Designing an antibody Fv against an Asticcacaulis DUF559 protein

The only tyrosine in this binding site sits on a helix, among hydrophobic side chains and many acidic ones. It belongs to the target, a DUF559 domain-containing protein from an unclassified Asticcacaulis. All structures and binding effects described here are computational predictions, not measurements.

Target sequence: MSLPERLLWARLKHRDKGLPVFKRQYPFAPYVFDFYCAKLKLIIEIDGWSHNVGDQPEKDEFRDAFLLERGFEIMRISAQDILSDPDDIADGIYRYTAERVRQRH

Starting Fv: VH: DVQLQESGPGLVKPSQSLSLTCTVTGYSITSHNDWNWIRQFPGNELEWMGYIRSKGKTEYNPSLKSRISITRDTSKNQFFLQLNPVTTEDTATYYCARTNKFILYIDYWGQGTLVTVSA VL: DIKMTQSPSLMSASPGEKVTMTCSASSSLSSIYWYQQKPRSSPKPWIYLTRKLTSGVPARFSGSGSGTSYSLTISSMEAEDAATYYCQQSYSLPYTFGAGTKLEIK

HC and LC mark the binder's heavy and light chains, each numbered sequentially. That tyrosine is target Y96. The starting Fv is the first lead, and each mutant is built on the current lead and compared with it.

1. Problem: Does HC H32N + HC N100L compromise predicted binding? Solution: Yes, severely, so the lead stays. HC H32 in CDR-H1 lies against target D88, D91, G92 and R95, hydrogen bonding to D91 and the G92 backbone. HC N100 in CDR-H3 rests on target Y96. Asparagine lacks histidine's ring and leucine lacks asparagine's polar amide, but the mutant cannot be placed reliably, so neither edit can be singled out.

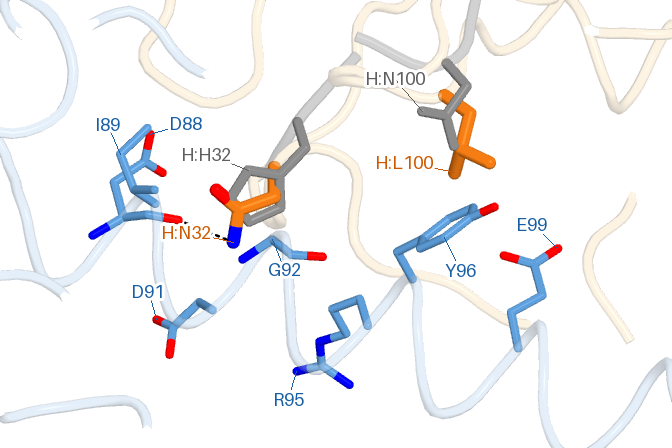
HC H32N + HC N100L near target D88, D91, G92, R95 and Y96, with old side chains gray, new ones orange and target residues blue. These views use one predicted model apiece and draw its polar contacts as dashes; the discussion ignores those that don't recur across predictions.

2. Problem: Does HC I103T + LC Y48D compromise modelled recognition of the target? Solution: Yes, badly, and both edits are dropped. HC I103 in CDR-H3 touches target M75 and Y96, while framework residue LC Y48 leans on and hydrogen bonds to target E73. No dependable complex emerges. Plausibly, threonine is too polar for the hydrophobic patch, or aspartate repels E73.

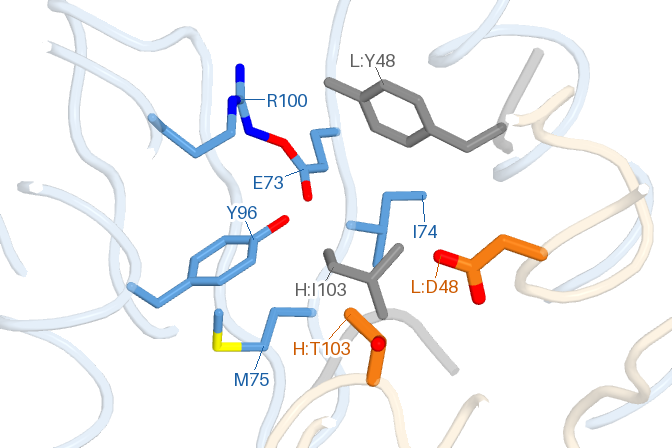
HC I103T + LC Y48D with target E73, M75, Y96 and R100.

3. Problem: Is predicted complex formation favoured or disfavoured by HC Y27H + HC H32Y + HC I103L? Solution: Strongly disfavoured, leaving the lead unchanged. HC Y27 in CDR-H1 only grazes target R95 and E99, but the other edits alter the hydrogen bonding partner of target D91 and the side chain against target M75 and Y96. With the mutant's position uncertain, the contacts cannot identify a cause.

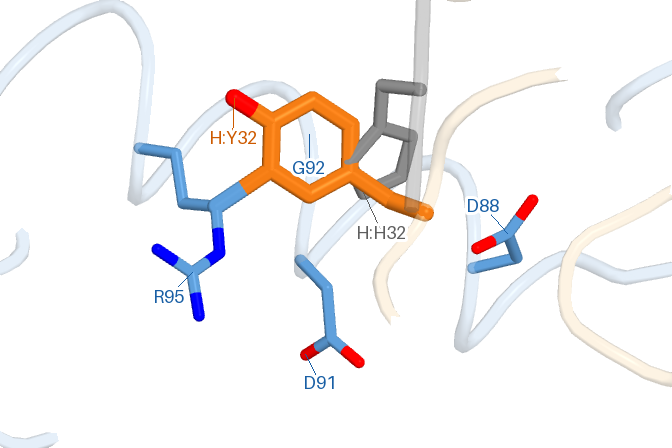
HC H32Y with target D88, D91, G92 and R95.

4. Problem: Does LC R51Y + LC Y91D compromise predicted binding? Solution: No, it improves, and this mutant becomes the lead. In CDR-L2, tyrosine gives up arginine's hydrogen bond to the target L68 backbone but still lies against L68 and E69. A broad ring may cover that helical surface better. In CDR-L3, LC Y91 brushes target P57, whereas aspartate makes no lasting contact. Either edit could contribute.

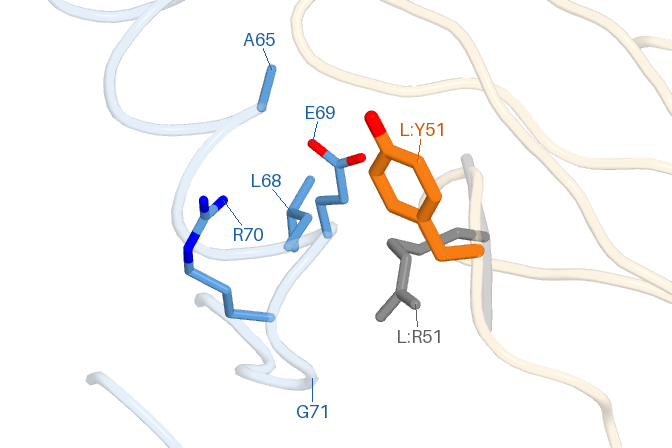
LC R51Y with target A65, L68 and E69.

5. Problem: Does LC L29W + LC Y48V compromise modelled recognition? Solution: Yes, greatly, so neither edit is kept. LC L29 in CDR-L1 scarcely reaches target E61, while LC Y48 now hydrogen bonds to target R100 as well as E73. The mutant has no reliable placement. Valine cannot make those bonds, a likely cost, though the bulky tryptophan may also interfere.

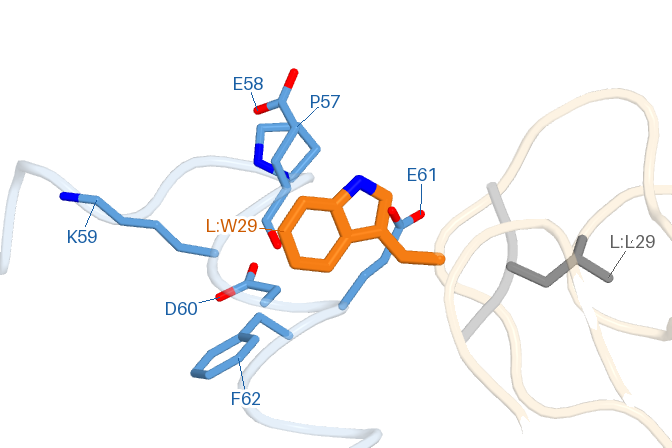
LC L29W, laid onto the earlier design's pose, with target P57 through F62.

6. Problem: Is predicted complex formation favoured or disfavoured by HC R98L + HC I103L? Solution: Heavily disfavoured, and the lead stands. In CDR-H3, HC R98 forms a salt bridge with target E99, and HC I103 touches target Y96. Leucine removes the charge at one position and moves the side chain's branch point at the other. Either could matter, as no trustworthy arrangement is found.

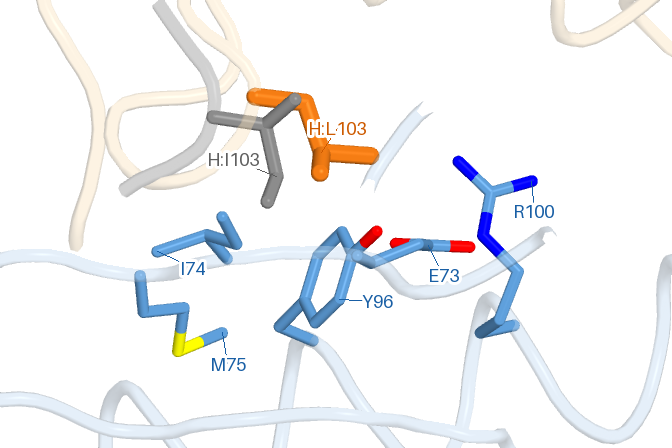
HC I103L, laid onto the earlier design's pose, with target E73, M75 and Y96.

7. Problem: Does LC L29K + LC Y48E compromise predicted binding? Solution: Yes, it is weaker, and the mutant is set aside. LC K29 loses leucine's faint contact with target E61. LC E48 forms a salt bridge with target R100 but puts negative charge beside target E73. LC K52 gains a salt bridge to E73 while losing its hydrogen bond to the target G71 backbone. The new charge pairs apparently fail to replace a neutral tyrosine that can bond to both acid and base.

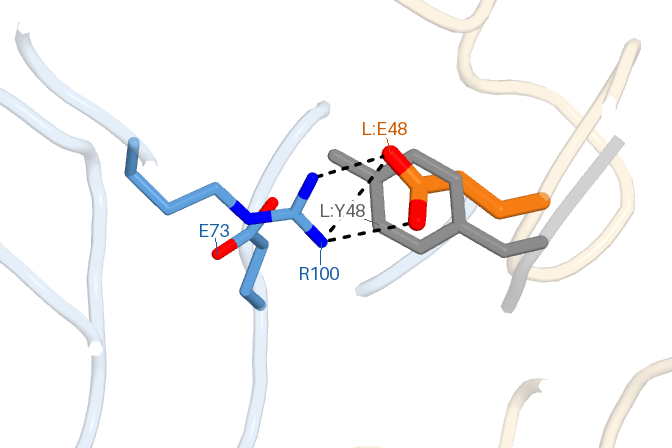
LC Y48E with target E73 and R100.

8. Problem: Does HC S31R + LC Y51R compromise modelled recognition? Solution: Yes, recognition suffers, so the lead is retained. HC S31 in CDR-H1 skims target D88 and R95. Arginine there forms a salt bridge with target D91 but approaches the likewise positive R95. LC R51 regains its hydrogen bond to the target L68 backbone. Repulsion, loss of the tyrosine ring, or both may outweigh these gains.

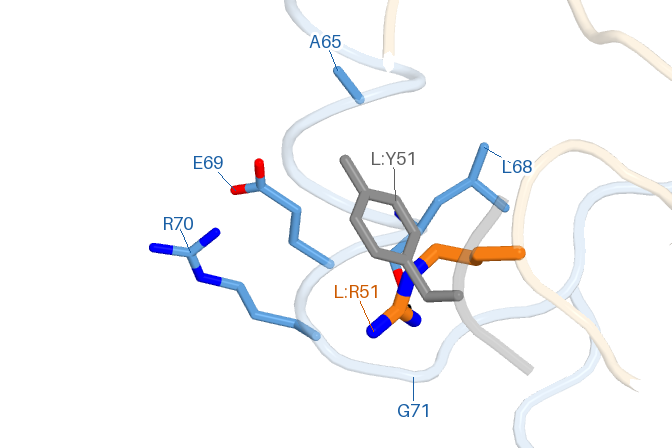
LC Y51R with target A65, L68 and E69.

9. Problem: Is predicted complex formation favoured or disfavoured by LC S28H + LC Y51K? Solution: Sharply disfavoured, and the edits are discarded. LC S28 in CDR-L1 hydrogen bonds to target E61, and LC Y51 covers target L68 and E69. The mutant's placement is unresolved. Histidine may not fit where serine does, and lysine, like arginine, may cover the helix less well than a ring.

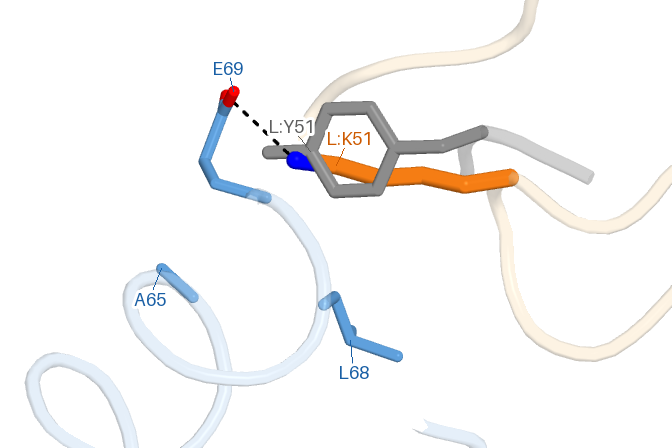
LC Y51K with target A65, L68 and E69.

10. Problem: Does HC Y27R + HC K55Y compromise predicted binding? Solution: Yes, by a wide margin, so the lead holds. HC K55 in CDR-H2 forms salt bridges with target D85 and D88, which tyrosine cannot do. Arginine at HC 27 could also bring positive charge near target R95. Both explanations are inferences, since no convincing complex is obtained.

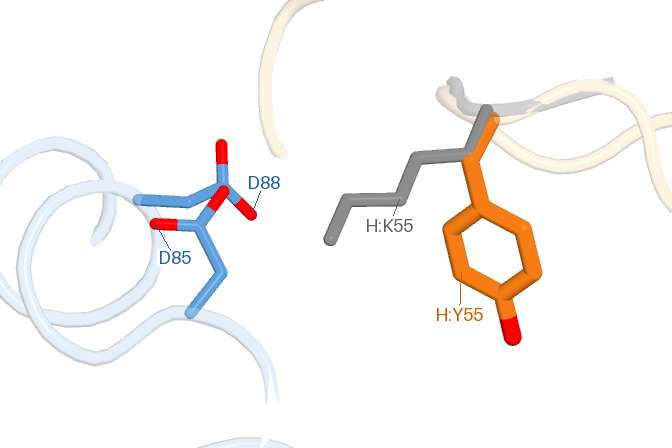
HC K55Y, laid onto the earlier design's pose, with target D85 and D88.

11. Problem: Does HC S31Y + HC H32Y compromise modelled recognition? Solution: No, recognition improves, giving a new lead. The binder shifts on the target. HC Y31 turns serine's glancing contact into packing against target R95, joined by HC Y27. HC Y32 trades histidine's hydrogen bonds at target D91 and G92 for one to D81, and rests on D81 and I89. In CDR-H3, HC K101 gains a salt bridge to target D81, and HC F102 forms a backbone hydrogen bond with target R76. HC R98 loses its salt bridge to target E99, while HC D107 moves away from that like charge. HC H32Y also appears in mutant 3, so its effect seems to depend on the accompanying residues.

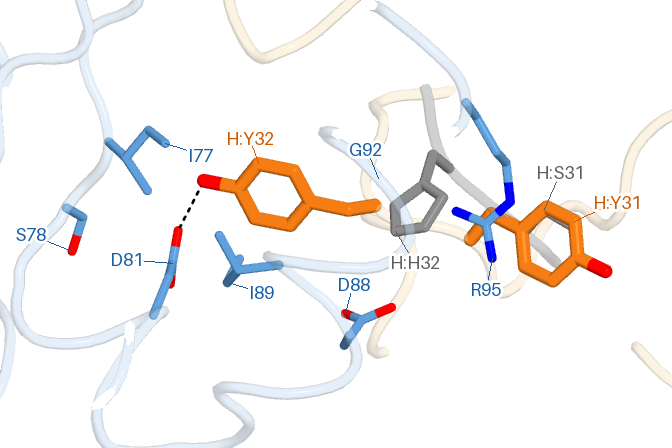
HC S31Y + HC H32Y with target D81, D88, I89, G92 and R95.

12. Problem: Is predicted complex formation favoured or disfavoured by HC Y32F + LC L49I + LC K52L? Solution: Strongly disfavoured, and none is adopted. Phenylalanine lacks the hydroxyl that suits HC Y32 to target D81. In CDR-L2, LC L49 touches target L68 and E73, while LC K52 touches E73 and hydrogen bonds to the target G71 backbone. The missing hydroxyl is a reasonable suspect, but the mutant cannot be positioned with confidence and no edit is isolated.

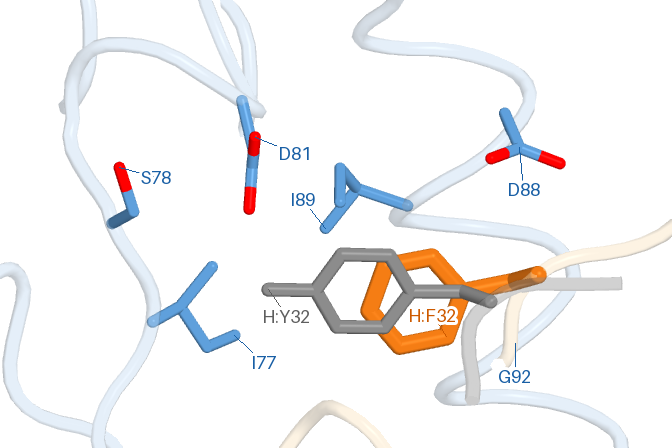
HC Y32F with target D81, D88 and I89.

13. Problem: Does HC I103V + LC S31Y + LC K52L compromise predicted binding? Solution: No, it improves, and all three carry forward. In CDR-L1, serine hardly reaches target L68, whereas LC Y31 lies against D64 and L68 and hydrogen bonds to D64 and R76. LC L52 gives up the bond to target G71 but contacts L68 and E73, so this edit alone need not explain mutant 12. The smaller HC V103 only brushes target E73, I74 and Y96, and HC F102 now packs against Y96. LC Y51 also reaches target A65, though LC L49 leaves E73. Fuller coverage around target L68 may account for the gain.

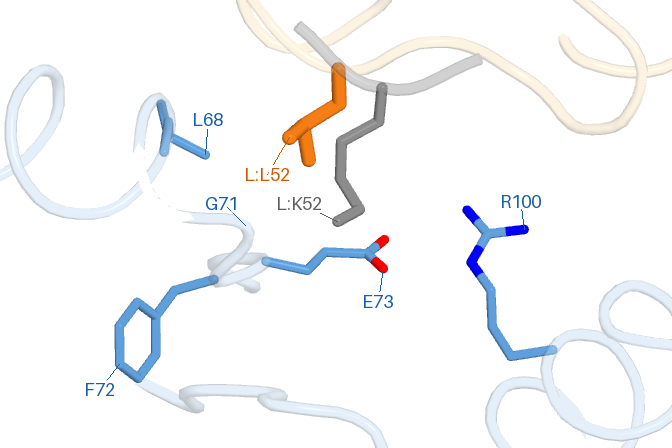
LC K52L with target L68, G71 and E73.

14. Problem: Does HC Y31W + HC N33Q compromise modelled recognition? Solution: No, recognition improves, and the mutant takes the lead. HC W31 lies against target R95 just as tyrosine does, and its larger ring system may suit arginine's flat, charged end better. Neither asparagine nor glutamine at HC 33 in CDR-H1 contacts the target consistently. The contacts alone do not explain the gain.

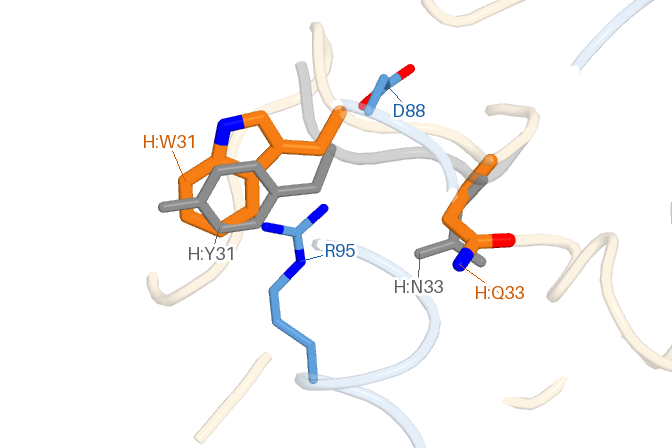
HC Y31W + HC N33Q with target D88 and R95.

15. Problem: Is predicted complex formation favoured or disfavoured by HC Y27W + LC S30G + LC L49Y? Solution: Greatly disfavoured, so the lead stays. HC W27 still rests on target R95, and LC G30 in CDR-L1 grazes target K59 where serine has no stable contact. LC Y49 meets target I74 and R76 in place of L68. Packing is also lost between LC Y31 and target L68, LC Y48 and target E73, and HC N100 and target Y96. The larger residue at LC 49 may disrupt this close fit.

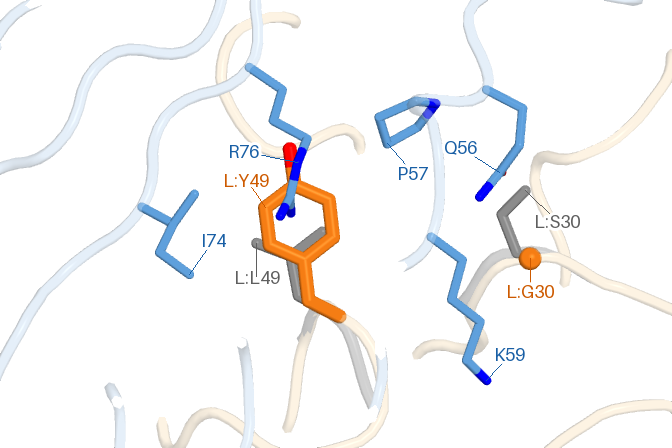
LC S30G + LC L49Y with target K59, I74 and R76, the old binder laid onto the new pose.

The best design is mutant 14, predicted to bind far better than the start, with a confidently modelled interface. It carries HC S31W + HC H32Y + HC N33Q + HC I103V and LC S31Y + LC R51Y + LC K52L + LC Y91D.

Final Fv: VH: DVQLQESGPGLVKPSQSLSLTCTVTGYSITWYQDWNWIRQFPGNELEWMGYIRSKGKTEYNPSLKSRISITRDTSKNQFFLQLNPVTTEDTATYYCARTNKFVLYIDYWGQGTLVTVSA VL: DIKMTQSPSLMSASPGEKVTMTCSASSSLSYIYWYQQKPRSSPKPWIYLTYLLTSGVPARFSGSGSGTSYSLTISSMEAEDAATYYCQQSDSLPYTFGAGTKLEIK

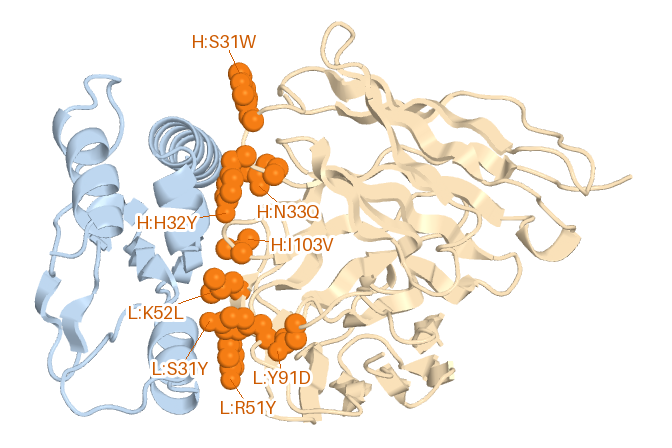
The final complex, with the target pale blue, the binder pale orange and side chains that differ from the start as orange spheres.

The predictions favour a hydrophobic centre, with HC F102 against target M75, I77, G92, I93 and Y96, and HC N100 also on Y96. They favour aromatic rings at HC 27 and HC 31 against target R95, and lysines at HC 55 and HC 101 facing target D85 and D81. Tyrosine suits places needing both packing and hydrogen bonding: HC 32 at target D81, LC 31 at target D64 and R76, and LC 48 at target E73 and R100. Target L68 is best covered by leucines at LC 49 and LC 52 and tyrosines at LC 31 and LC 51.

The predictions argue against acidic or small side chains at LC 48, positive ones at LC 51 or beside target R95, a bulky ring at LC 49, and removing the HC Y32 hydroxyl or the HC K55 charge. At HC 103, they favour valine or isoleucine over leucine or threonine. Every mutant combines edits, so each preference remains an inference.